Interviewer: This site mixes greasy side chains with polar groups along exposed strands and loops, so a binder has to cover the former without stranding the latter. The target is a DUF5666 domain-containing protein from Acidobacteriota.

Its sequence: MVPIVVDTAVPIVVNAIKPKPKPNGVVKFEGLVLNSNTAQITARAKGNDMTIQTFSLSPEASAKMQQIVDKGGYQYGDKVTIYYDPATMRAIKFKGKPSKPI

The starting 83-residue minibinder: MSAELRNHTEAIRNVLSMMREQGYSYDAYPIGKMYDYLTDFLDERISAGELRRKLLGLRKYSKYYSEQMRFLIKVLLRFLDAQ

Co-folded model of the target and the binder:
């Protein structure tokens, strides 16, 4: 992870420079589901090694997960893409079709 | 323990908690045992070395467990060995 330098003293080059808005970065995690419920999702990274990460679900992501859980939920090993806020480890959004429930 | 080890241990315990809530009766014994071992480790009641020995004990019988359960045991052991 590369921290963003947030306090760059850049002179106004043009016109009135007010403080730059902070970037609102959302990071992508591509993984395979280990388990999930309406509060959280835990997945292993598709890439390097045995990286495992848990993300709490935003209210919007939780509502979507509830619909998935109602239909049987994600199964172990299902592919998922999780869009999260790295400051909080909160998933704002996720994508990936759950496999057929057992 | 390192922050990275703590985070991985907590993530794995979260998976075990969800499996228990979801009624994984096939794996009920190793789920309960591993959950308790991880809790003891996270609470610093046992060392990383003792956790490793307990996980090796579970692995001895892992041919009787689901693939998911075998993965959880294996990945934590590999992470402990990398410490």
């Amino acid at each position: 992870m590369v921290p963003i330098v947030v306090d760059t003293a850049v002179p106004i080059v043009v016109n009135a420079i007010k403080p730059k808005p902070k970037p609102n970065g959302v990071v992508k995690f591509e993984g395979l589901v280990l388990n999930s419920n309406t509060a959280q999702i835990t997945a292993r990274a598709k890439g390097n090694d045995m990286t495992i990460q848990t993300f709490s679900l935003s209210p919007e992501a939780s509502a979507k997960m509830q619909q998935i859980v109602d239909k049987g939920g994600y199964q172990y090993g299902d592919k998922v893409t999780i869009y999260y806020d790295p400051a909080t480890m909160r998933a704002i959004k996720f994508k990936g079709k759950p496999s057929k429930p057992i | 323990m390192s922050a990275e080890l703590r985070n991985h241990t907590e993530a794995i315990r979260n998976v075990l908690s969800m499996m228990r809530e979801q009624g994984y009766s096939y794996d009920a014994y190793p789920i309960g045992k591993m959950y308790d071992y991880l809790t003891d480790f996270l609470d610093e009641r046992i060392s990383a070395g003792e956790l490793r020995r307990k996980l090796l004990g579970l692995r001895k019988y892992s041919k009787y467990y689901s693939e998911q359960m075998r993965f959880l045991i294996k990945v934590l052991l590999r992470f402990l060995d990398a410490q």

Designer: The binder meets that surface with helices 1 and 4. Every structure here is modeled, so each effect on binding is a prediction, not a measurement.

Interviewer: The first round pairs I12L with M18N in helix 1. I12 touches target I52, and M18 lies across target N35, S36, N37 and Q40. Is an improvement predicted?

Designer: No, a large step backward, with no reliable placement on the target. Asparagine may be too short to replace methionine, but either mutation could be responsible.

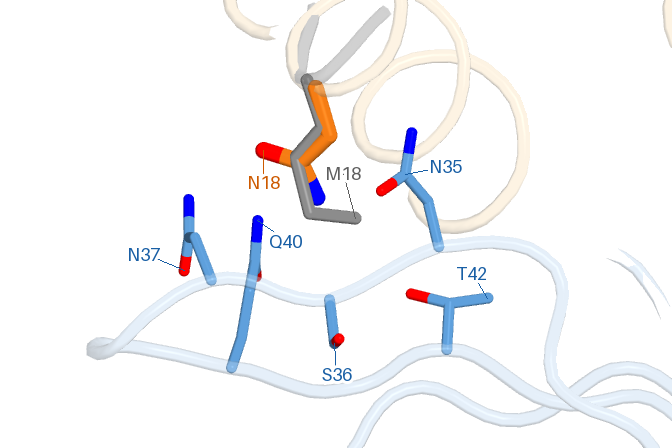
M18N overlaid on the earlier pose near target N35, S36, N37 and Q40, with the old side chain gray, the new one orange and target residues blue. Here and below, any dashes link polar atoms that lie close in one sampled model; the description keeps to bonds found in a majority of the models.

Interviewer: Binder H8, in helix 1, touches target I52 and hydrogen-bonds to its backbone. Does H8F strengthen, weaken or preserve binding?

Designer: Weakens it greatly, by this estimate, and the docking becomes uncertain. Phenylalanine cannot make that hydrogen bond, which may matter in this design.

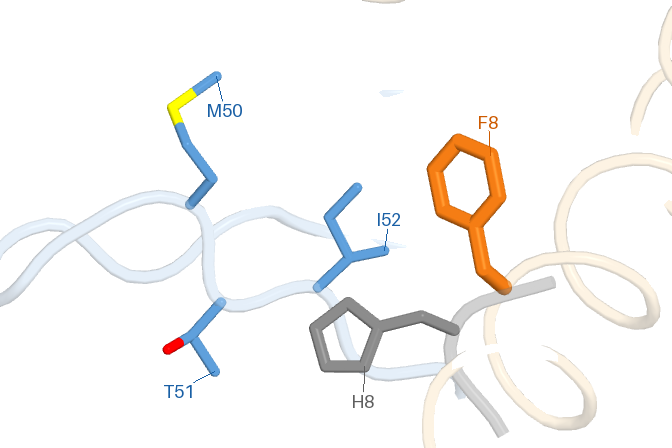
H8F overlaid on the earlier pose beside target M50, T51 and I52.

Interviewer: In helix 4, Q68 hydrogen-bonds to the backbone of target L34 and rests against target Y76. Is Q68A an improvement?

Designer: No, it's predicted to be far worse, with no dependable pose. Alanine presumably lacks the reach for either contact.

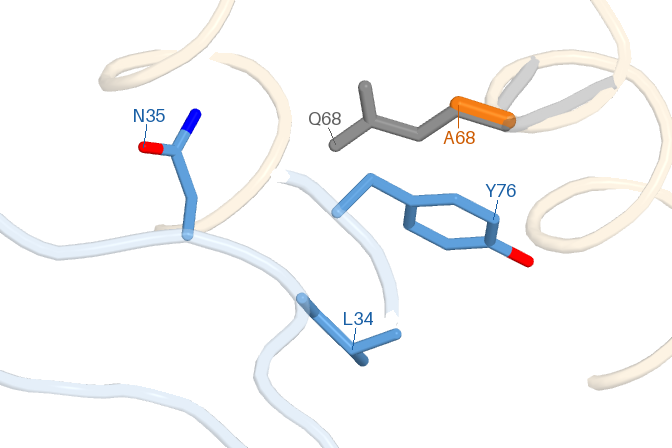
Q68A overlaid on the earlier pose near target L34, N35 and Y76.

Interviewer: A11, in helix 1, only grazes target T42, I52 and T54. Is A11S worth it?

Designer: Probably, yes. A large gain in binding is predicted. Serine hydrogen-bonds to target T54, apparently supplying a polar partner with little added bulk. S11 joins the working design.

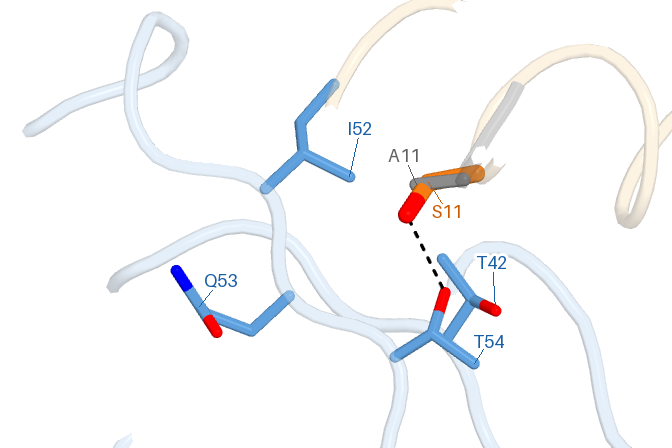
A11S with target T42, I52, Q53 and T54.

Interviewer: Binder H8 still touches target I52, but now bonds to the backbone of target M50. Is H8I predicted to beat the working design?

Designer: No, it's a major setback, and the model finds no convincing pose. Losing both the ring and its polar nitrogens may be the cause.

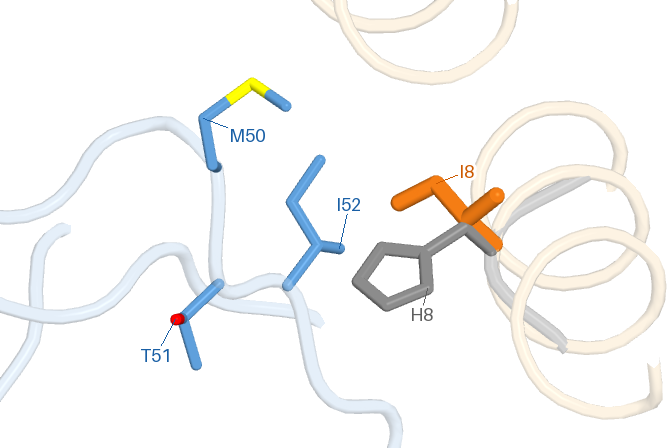
H8I overlaid on the earlier pose beside target M50, T51 and I52.

Interviewer: Q68 holds the target's L34 backbone and Y76, while R78, also in helix 4, leans on target M50. What's your estimate for Q68L with R78M?

Designer: Much weaker predicted binding, with no trustworthy arrangement. Leucine cannot replace glutamine's hydrogen bond, though this round can't separate the two mutations.

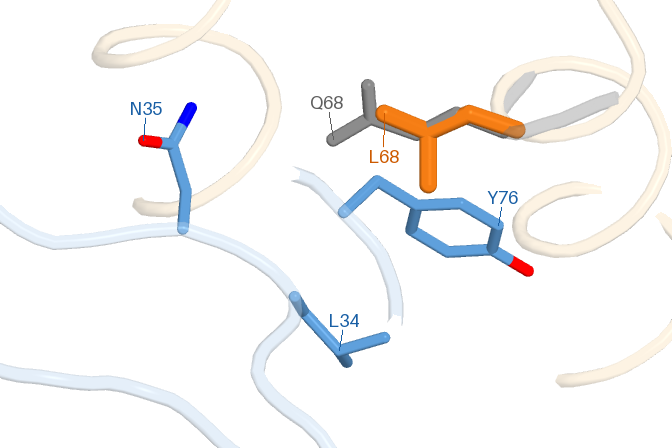
Q68L overlaid on the earlier pose near target L34, N35 and Y76.

Interviewer: H8 meets target M50 and I52, as does V75 from helix 4. Is H8W with V75T an improvement?

Designer: No, a big step backward in the prediction. Tryptophan covers target M50, T51 and I52 without the backbone bond, and threonine merely brushes target D49 and I52. The lost bond or the thinner greasy contact could explain it.

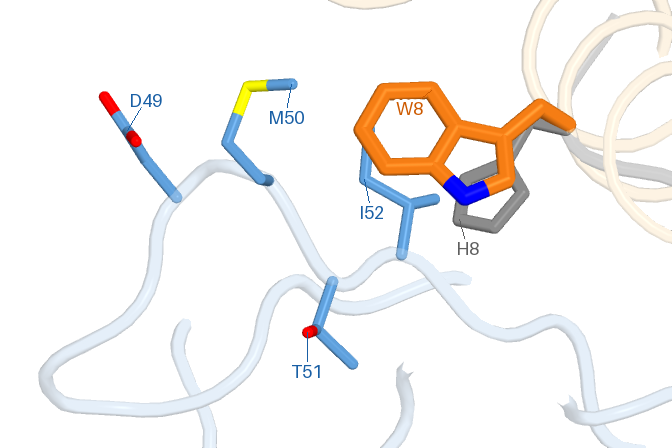
H8W with target D49, M50, T51 and I52.

Interviewer: Consider Q68R, replacing the glutamine against the target's L34 backbone and Y76. Worth it?

Designer: Probably, yes. Binding is predicted to rise. Arginine keeps both contacts, although binder F71 loses touch with target Y76. Its long, flat-tipped side chain may fit better, but the contacts don't settle why. R68 is carried forward.

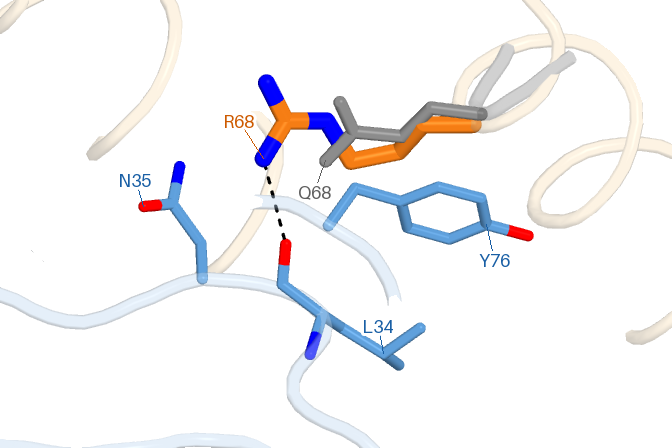
Q68R with target L34, N35 and Y76.

Interviewer: Binder I12 sits against target I52. Does the model see I12Y as an improvement?

Designer: No, as a steep decline. Tyrosine still touches I52, but binder H8 loses its bond to the target's M50 backbone, and binder F79 loses contact with M50. The larger ring probably disturbs its neighbors.

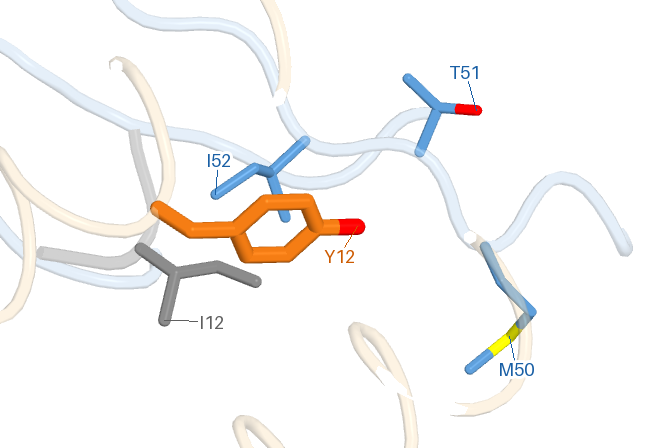
I12Y with target M50, T51 and I52.

Interviewer: R68 bonds to the target's L34 backbone and lies against its Y76. Does R68K strengthen, weaken or preserve binding?

Designer: Weakens it sharply, by this estimate. Lysine keeps both contacts and adds a hydrogen bond to target N35, while binder V15 trades target L34 for N35. That hardly explains so large a fall, but positive charge alone seems insufficient.

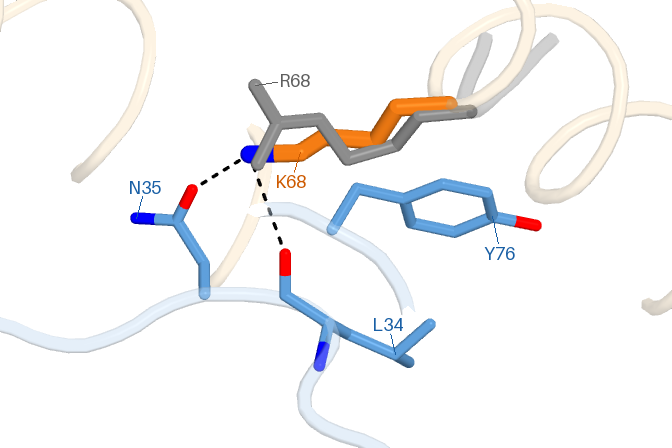
R68K with target L34, N35 and Y76.

Interviewer: Binder R78 rests on target M50. Is R78I better than the working design?

Designer: No, it's predicted to be much worse, and no pose is credible. Isoleucine branches close to the backbone, which might sit badly in this helix.

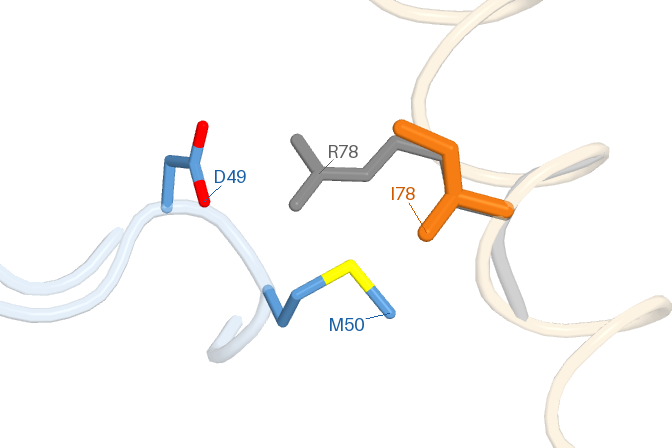
R78I overlaid on the earlier pose near target D49 and M50.

Interviewer: N14, in helix 1, scarcely reaches target Q40 and T54. Is N14F worth trying?

Designer: Probably not; binding is predicted to fall. The ring contacts both residues, but binder M18 loses target Q40. Bulk on this polar patch may just displace a useful contact.

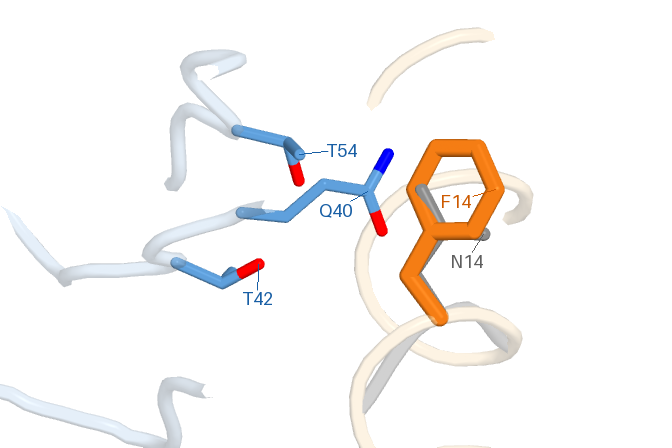
N14F with target Q40, T42 and T54, the old binder overlaid on the new pose.

Interviewer: H8 now touches target I52 and bonds to the backbones of both M50 and I52. F79, in helix 4, touches that M50 too. Is H8F with F79K a predicted improvement?

Designer: Yes, an improvement, and both stay in the working design. F8 covers target M50 and I52, and K79 keeps contact with M50. Binder N14 gains target Q40, and binder F71 gains target I52 as binder I12 loses it.

H8F fared badly alone, so its effect appears to depend on context. Removing the ring at 79 might make room for one at 8, but S11 and R68 have also arrived since, and neither new mutation can take sole credit.

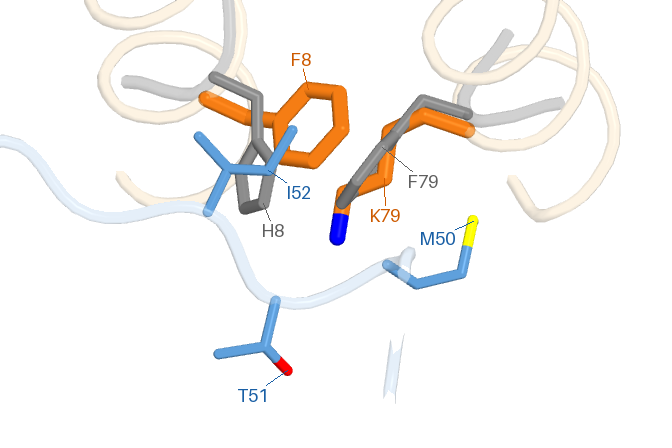
H8F and F79K with target M50, T51 and I52.

Interviewer: R78 still leans on target M50. What's your estimate for R78A?

Designer: Binding is preserved, by this estimate. Even alanine touches M50, suggesting that arginine's length and charge add little here. The working design keeps R78.

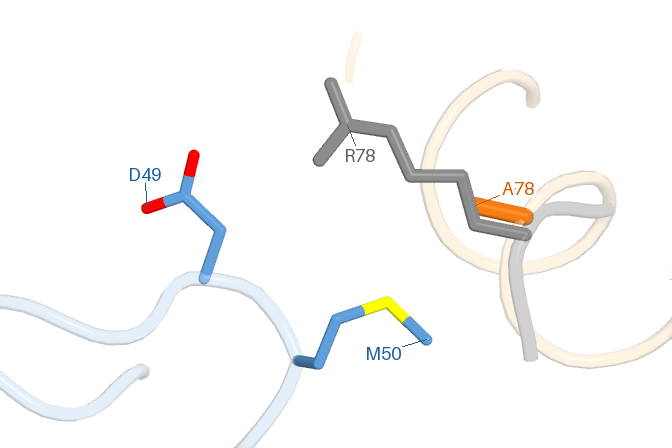
R78A with target D49 and M50.

Interviewer: Is R78M, at that same contact with target M50, an improvement?

Designer: No, it's predicted to be on par, so R78 stays. Methionine touches M50, while binder N14 loses target Q40 and binder E21 loses a hydrogen bond to target N37. Those contacts look dispensable. This also casts suspicion on Q68L in the earlier pair, though the background differs.

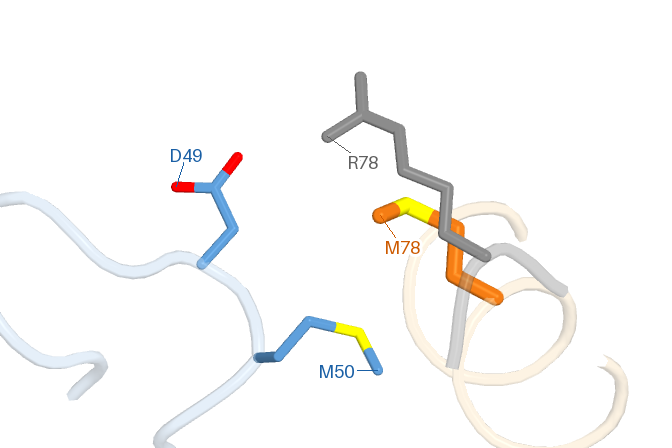
R78M with target D49 and M50.

Interviewer: Binder M18 spans target N35, S36, N37 and Q40. Is M18A worth it?

Designer: Probably not; a large drop in binding is predicted. Alanine just skims target N35, and the binder shifts. Its E67 gains a salt bridge to target R44, but its F8, N14 and V15 lose target M50, Q40 and T42, respectively. Methionine's long side chain likely helps seat helix 1.

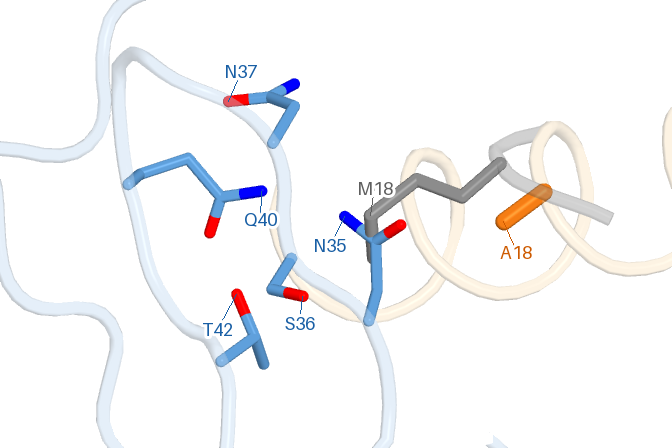
M18A with target N35, S36, N37, Q40 and T42.

Interviewer: Which design comes out best overall?

Designer: The one carrying H8F, A11S, Q68R and F79K. It is predicted to bind far better than the start, with a confidently modeled interface.

Its sequence: MSAELRNFTESIRNVLSMMREQGYSYDAYPIGKMYDYLTDFLDERISAGELRRKLLGLRKYSKYYSERMRFLIKVLLRKLDAQ

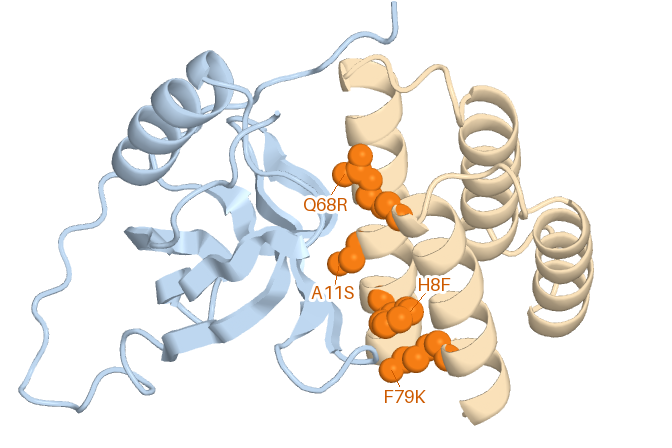
The final complex, with the target pale blue, the binder pale orange and the side chains changed by H8F, A11S, Q68R and F79K as orange spheres.

Interviewer: So what does this target want from a binder?

Designer: The predictions favor a small hydroxyl at binder position 11 for target T54, methionine at 18 across target N35, S36, N37 and Q40, and arginine at 68 for the target's L34 backbone and Y76. Greasy binder residues F8, V15, F71 and V75 cover target L34, M50 and I52, with F8 favored only in the design that also has S11, R68 and K79. Binder Q22 hydrogen-bonds to target N35 and S36, though its importance is untested.

The models argue against shortening binder residue 18, putting large rings at 12 or 14, and using alanine or lysine at 68. Position 78 tolerates alanine or methionine in the final design, whereas isoleucine fares badly in an earlier one. Throughout, an added contact needs weighing against whatever it displaces.